# Fitting a helical minibinder to DNA endonuclease V

This site on DNA endonuclease V, from Synechococcus phage S-CAM3, mixes aromatic and aliphatic side chains with charges of both signs. A binder has to cover the greasy surface without stranding those charges away from water or a partner. Ours is a 63-residue minibinder.

Target sequence: MQIIDNFMPQDWHRQLCENVIDNPYFPWFDNKVLLAETAVEKRHNQHFCHLLYKEREVQSQNFPFFVPLFEKLNVDMIYRSQLNLTTCTSEIREFGYHIDNPLENDYMKYCKTAVYYINTCDGYTGFKDGRKVESVANRLCIFSSDLMHTSTTTTSERSRYVININYFGGELAQR

Starting binder: MRYRGRELTKAEAFVVISQLYAEFVDEGVIEDFPELKEVIEKHGGDLYEAELELIRRREEMRQ

Predicted complex (target, then binder):
């Protein structure tokens, strides 16, 4: 697992916020595929997305804006990417531990997941071993796609925004 | 980089390269990204010519 703060240039991050968060015309779609085990979890599991890339196809006119992020991440092949929006709740809710994509082929075991945190809030990415990666604006977290993880709601902001990237690529330099 | 005589934008080239890698690694024609890079460089950055070579490799494997 690798965590990098201030990952993108500040101008890029500012433009991202203007285009996505501060843009009332940015399209969000209800995610009808939710990972929840109980009916109570499903009621609290409101999740919106904006697809960038799926099934070897570009899904959004906004895709070109994100290419600099993928290049800095050393993406060789993008498998799937989307922006996620979760709403504010009265207490932190975890959506449930999962892996993003089933291991269908031998090469999928080399798939990486990156989460880029758009805004700072008290939500996080949680792992089975108890680690939590807090949402900090312009932070990047990289982990193997075979690690079970959960996303959360927030209590400190109106919404939590992240970019999820499933990809194959080179390693980033470690400190 | 080019595709069928047209210079691609960075975003277009990124997508085409990703699509080539996904298709031909899935079919076992190439093993990794450095191999794909070598094919692209062999063809002077022409992604269509690189695709044609990968198609030829796939045909030979099916025989």

Nothing here is measured at the bench: structures and outcomes alike are computed.

Initially, the binder's first helix sets Phe14 against target Phe63, Phe70, Val75 and Ile78, while binder Lys10 and Asp26 form salt bridges with target Glu71 and Arg56. Each design changes the best binder so far, the parent sequence, and is compared with it.

## 1. Ala11Ser and Phe14Glu

The changes under evaluation are Ala11Ser and Phe14Glu, and predicted binding is far looser. In the parent, Ala11 rests on target Pro64 and Phe14 fills the hydrophobic patch. The variant cannot be placed reliably. Burying a carboxylate in place of the ring is the likely problem, though serine may contribute.

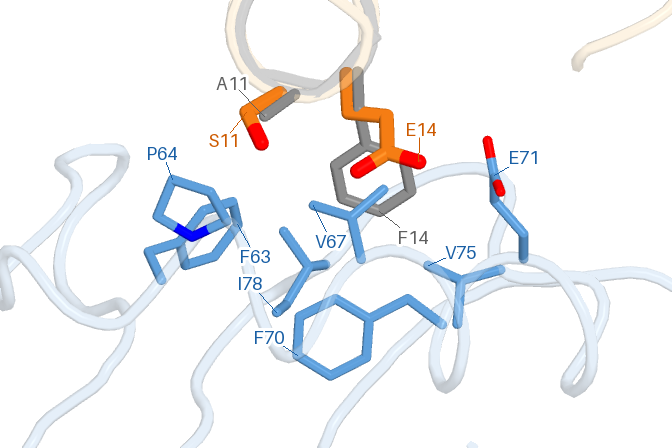
Ala11Ser and Phe14Glu laid onto the parent's pose near target Phe63, Pro64 and Phe70, with old side chains gray, new ones orange and target residues blue. Dashes in these pictures mark polar contacts in a single prediction; a bond that most other predictions lack is treated as absent in the text.

## 2. Ala22Val and Asp26Asn

As for Ala22Val with Asp26Asn, this binder is predicted to hold far more loosely. Ala22 lies against target Arg56 and Met77, and Asp26 pairs with that arginine. No dependable arrangement emerges, so crowding by valine and loss of the charge both remain possible explanations.

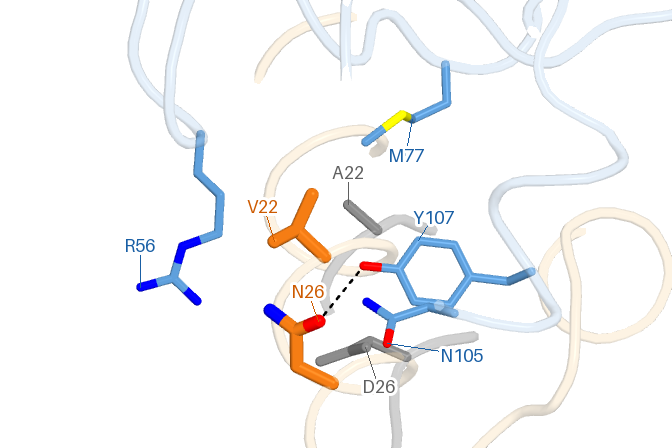
Ala22Val and Asp26Asn beside target Arg56, Met77 and Tyr107.

## 3. Ser18Leu and Asp26Asn

The complex bearing Ser18Leu and Asp26Asn is expected to be much looser than the parent's. Ser18 sits against target Met77 and hydrogen-bonds to the backbone of target Ile78. Leucine cannot make that side-chain bond and may be too large, but its placement is uncertain and Asp26 changes too.

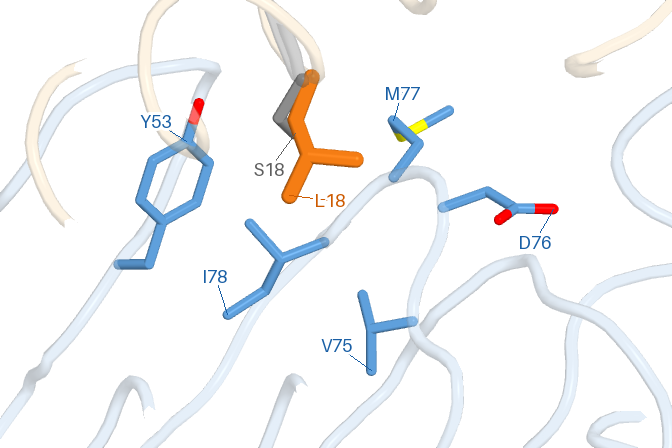
Ser18Leu laid onto the parent's pose near target Tyr53, Met77 and Ile78.

## 4. Gln19Glu and Asp26Asn

With Gln19Glu and Asp26Asn in place, predicted binding falls sharply. Gln19 hydrogen-bonds to the backbone of target Arg56, and glutamate lacks its amide donor. The new contacts are unresolved. Asp26Asn is common to designs 2 to 4, which makes it a suspect without isolating it.

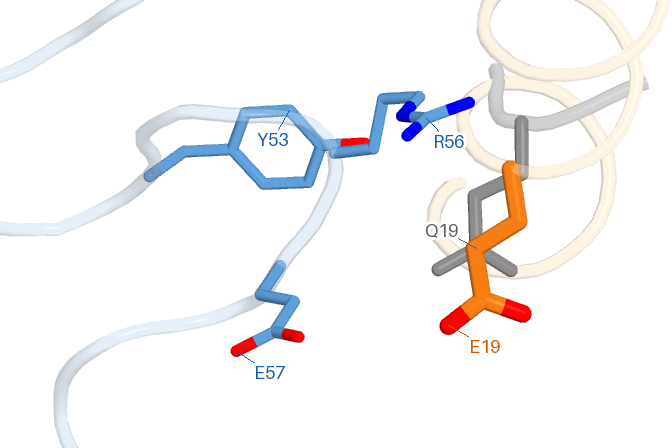
Gln19Glu beside target Tyr53, Arg56 and Glu57.

## 5. Gln19Lys and Tyr21Ile

Here Gln19Lys and Tyr21Ile are tested, giving a far looser binder in the prediction. They replace the amide bonded to target Arg56 and the ring lying on target Asp76 and Met77. Isoleucine may cover that surface poorly, but there is no trustworthy structure to check.

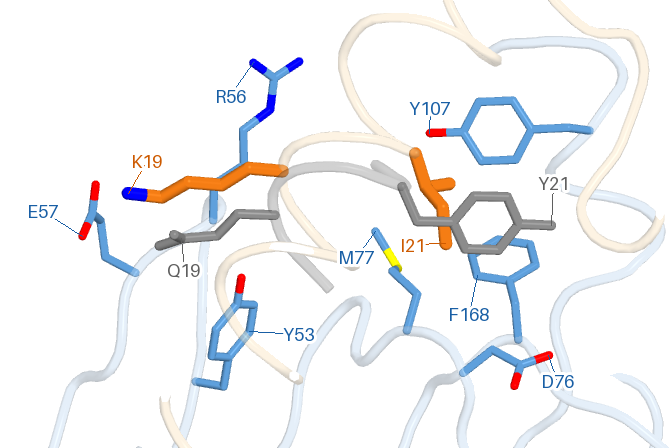
Gln19Lys and Tyr21Ile near target Arg56, Asp76 and Met77.

## 6. Tyr21Phe and Phe33Trp

For Tyr21Phe with Phe33Trp, the computed grip is much weaker. Position 21 keeps target Met77 but trades Asp76 for Tyr107 and Phe168. In the second helix, Trp33 retains target Asp76 and adds Met77 and Phe168. The binder shifts, perhaps to accommodate the indole, and Lys10 loses its salt bridge.

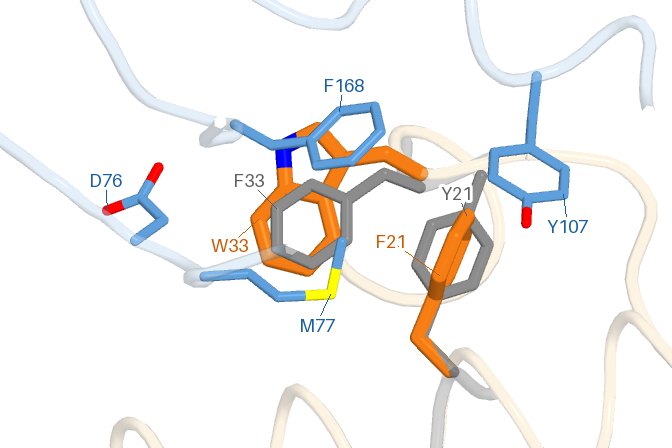
Tyr21Phe and Phe33Trp near target Asp76, Met77, Tyr107 and Phe168, with the parent laid onto the new pose.

## 7. Lys10Gln and Gln19Lys

The complex with Lys10Gln and Gln19Lys is predicted to be far looser. Gln10 lacks the charge that pairs with target Glu71, and Lys19 replaces the amide bonded to target Arg56. Either could matter, as the binder finds no convincing position.

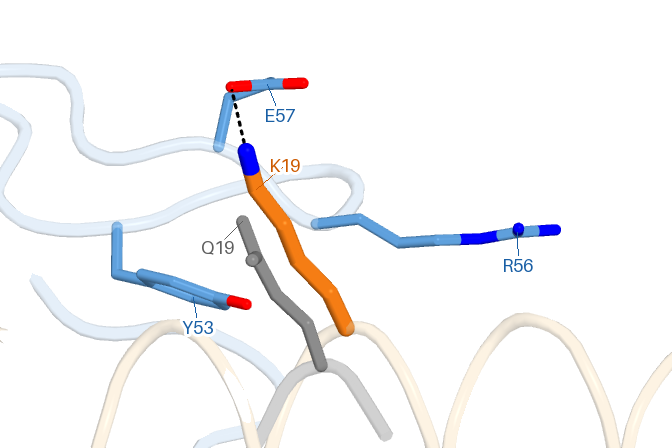
Gln19Lys beside target Tyr53, Arg56 and Glu57.

## 8. Phe14Tyr and Gln19Arg

With Phe14Tyr and Gln19Arg, predicted binding rises, and this becomes the parent sequence. Tyr14 keeps the hydrophobic contacts, reaches target Asp76 and hydrogen-bonds through its backbone to target Tyr53. Arg19 only grazes target Arg56, giving up glutamine's hydrogen bond. The binder settles differently, so the gain may reflect a better overall fit, and neither change can claim it alone.

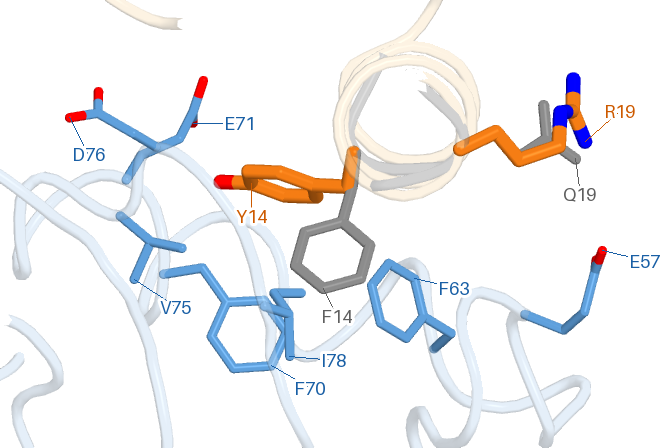
Phe14Tyr and Gln19Arg near target Glu57, Phe63, Phe70 and Asp76, with the old binder laid onto the new pose.

## 9. Lys10His and Tyr21Asp

Next come Lys10His and Tyr21Asp, and the modelled binder is far looser. In the new parent, Lys10 lies along target Val67 and Glu71, while Tyr21 covers target Met77 and Phe168 and hydrogen-bonds to Asp106. Aspartate would plausibly lose that packing and repel Asp106, although the variant's geometry is unresolved.

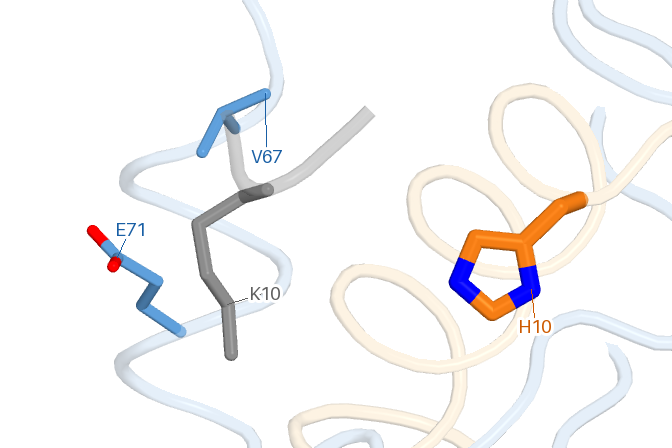
Lys10His laid onto the parent's pose beside target Val67 and Glu71.

## 10. Ala11Val and Lys37Pro

Turning to Ala11Val with Lys37Pro, expected binding is much weaker. Ala11 touches target Phe63, and Lys37 forms a salt bridge with target Asp76. Proline removes that charge and may disrupt the second helix. Without a reliable complex, valine's part is unknown.

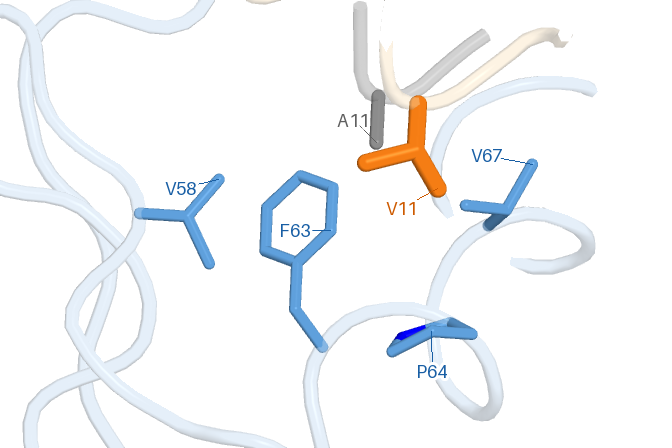
Ala11Val near target Val58, Phe63, Pro64 and Val67.

## 11. Ser18Gly and Asp32Asn

The complex bearing Ser18Gly and Asp32Asn is predicted to be tighter, and both are carried forward. Gly18 gives up serine's hydrogen bond to target Tyr53 and only skims the surface. In the binder's loop, Asn32 stays against target Tyr110, losing a hydrogen bond but also a negative charge near target Asp106. Relieved repulsion and a closer helix fit could both help. Binder Tyr14 now bonds to the backbone of target Val75, and binder Asp26 pairs with target Arg56 again.

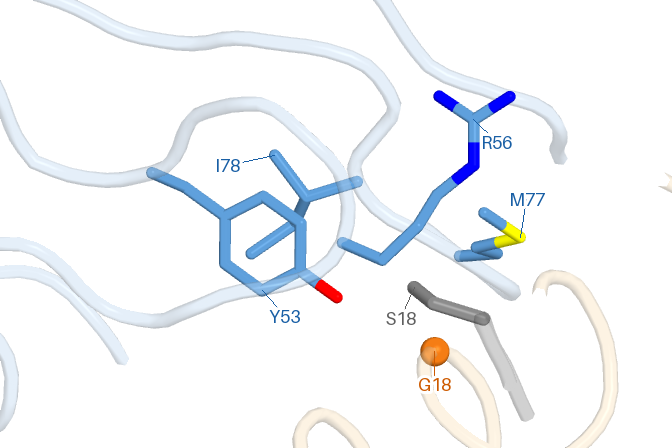
Ser18Gly beside target Tyr53, Arg56 and Met77.

## 12. Phe33Pro and Met61Leu

With Phe33Pro and Met61Leu in place, computed binding falls. Pro33 keeps target Met77 and Phe168 and gains Tyr107 and Tyr110, but loses target Asp76 and the backbone hydrogen bond to Asp106. Proline has no amide hydrogen to donate, which may cost something in this setting. Binder position 61, in the third helix, makes no lasting target contact either way.

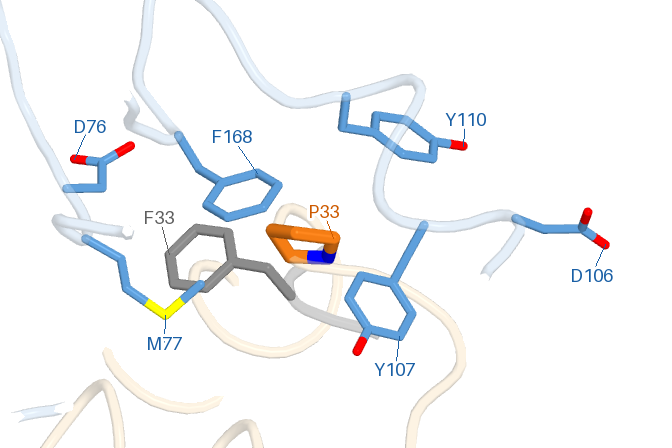
Phe33Pro among target Met77, Asp106, Tyr107, Tyr110 and Phe168.

## 13. Lys10Val and Lys37Phe

This design tests Lys10Val and Lys37Phe, and predicted affinity is far lower. Val10 keeps target Val67 but no longer reaches Glu71. Phe37 still touches target Asp76 but cannot form the salt bridge. Stripping positive partners from both acidic residues probably accounts for much of the loss.

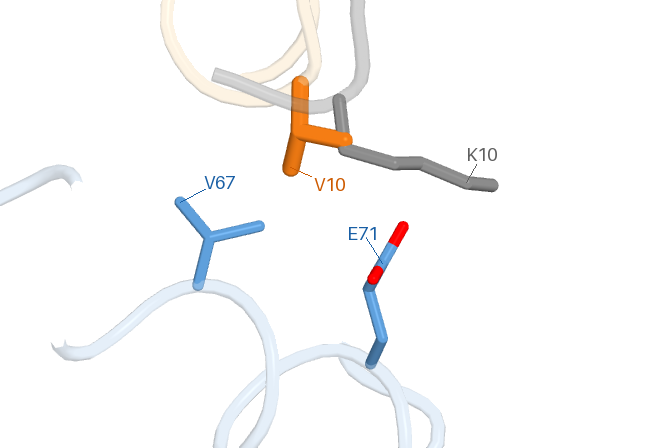
Lys10Val beside target Val67 and Glu71.

## 14. Ala11Gln and Ala22Val

As for Ala11Gln with Ala22Val, the binder is expected to hold more loosely. Gln11 presses on target Val58 and Phe63 where alanine makes only glancing contact, and Val22 stays on target Arg56. Binder Tyr14's hydrogen bond and Asp26's salt bridge disappear, suggesting that added bulk disturbs the helix's seating.

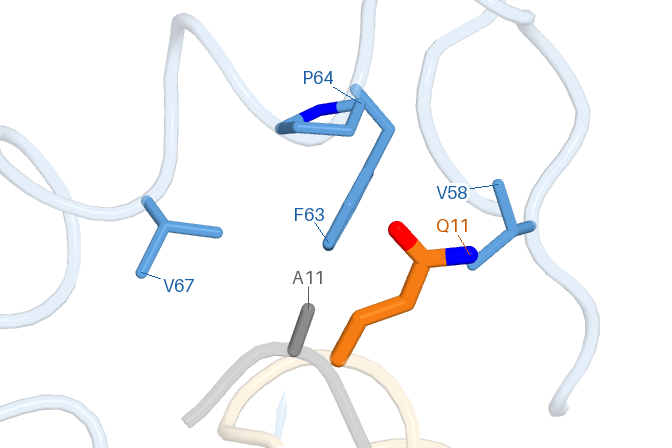
Ala11Gln near target Val58, Phe63 and Val67.

## 15. Asp26Ser and Pro34Thr

The complex carrying Asp26Ser and Pro34Thr is modelled as looser. Asp26 pairs with target Arg56 and Pro34 rests on target Tyr110, whereas neither replacement holds a steady contact. Either loss could explain the decline.

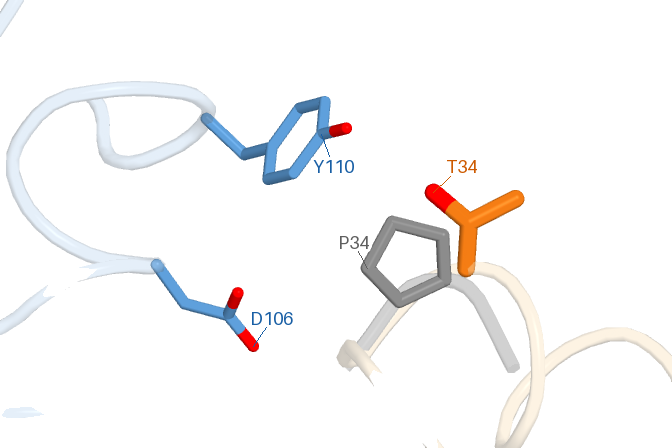
Pro34Thr beside target Asp106 and Tyr110.

## 16. Tyr14Phe and Asn32Leu

With Tyr14Phe and Asn32Leu, predicted binding drops steeply. Phe14 still fills the hydrophobic patch and makes a backbone bond to target Tyr53, but the bond to target Val75 is gone. Leu32 remains on target Tyr110, while binder Tyr21 and Phe33 lose their hydrogen bonds to target Asp106. Lost polar contacts seem the likeliest cause.

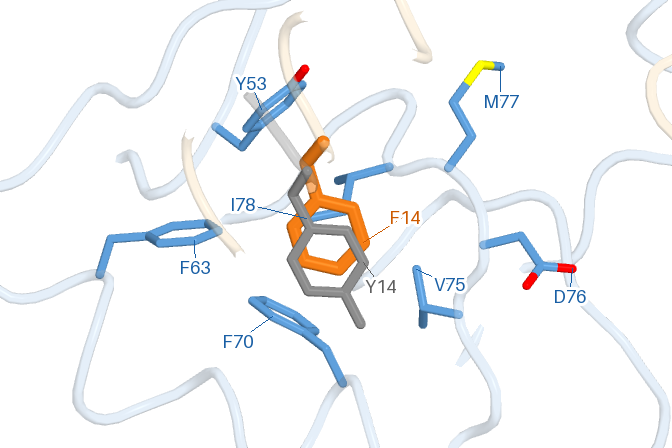
Tyr14Phe among target Tyr53, Phe63, Phe70, Val75 and Ile78.

## 17. Tyr21Phe and Phe33Pro

Under evaluation are Tyr21Phe and Phe33Pro; the result is a tighter predicted binder, and both are kept. Both positions give up hydrogen bonds to target Asp106 and now lie on target Met77 and Tyr107, with Pro33 retaining target Phe168. Binder Val25 joins them on Tyr107. Each change appears earlier in a losing pair, so the benefit seems to depend on context. If Met61Leu is neutral, comparison with design 12 suggests that Pro33 works better beside phenylalanine than tyrosine.

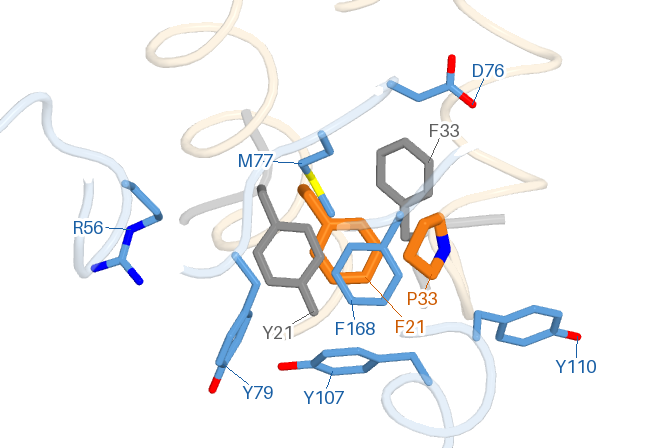
Tyr21Phe and Phe33Pro near target Met77, Tyr107 and Phe168.

## What the target wants

Design 17 is the best overall, with far better predicted binding than the start. It carries Phe14Tyr, Ser18Gly, Gln19Arg, Tyr21Phe, Asp32Asn and Phe33Pro.

Final binder: MRYRGRELTKAEAYVVIGRLFAEFVDEGVIENPPELKEVIEKHGGDLYEAELELIRRREEMRQ

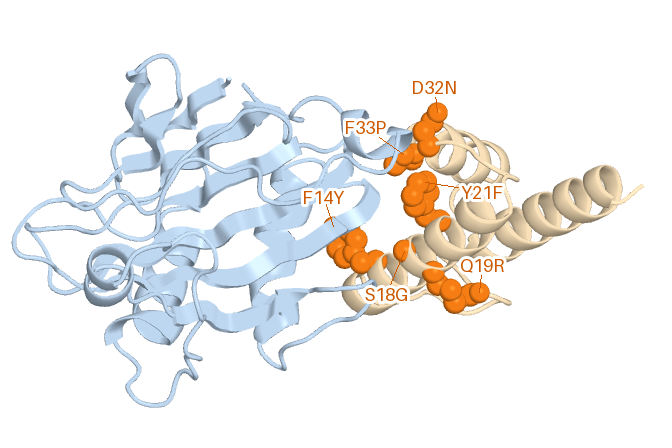
The final complex, with the target pale blue, the binder pale orange and side chains that differ from the start as orange spheres.

The predictions favor an aromatic residue at binder position 14, tyrosine in the best designs, against target Phe63, Phe70, Val75 and Ile78. They also favor a nonpolar cluster of binder Ile17, Phe21, Val25 and Pro33 over target Met77, Tyr107 and Phe168. Around these, binder Lys10 and Lys37 meet target Glu71 and Asp76, while neutral Asn32 and Pro34 cover target Tyr110. Small residues appear to suit binder positions 11, 18 and 22.

Designs fare worse in the predictions when they enlarge those small residues, put acids at 14 or 21, or replace Lys10, Lys37 or Asp26, although the final complex lacks Asp26's salt bridge. Because the changes all come in pairs, each single-position preference remains an inference.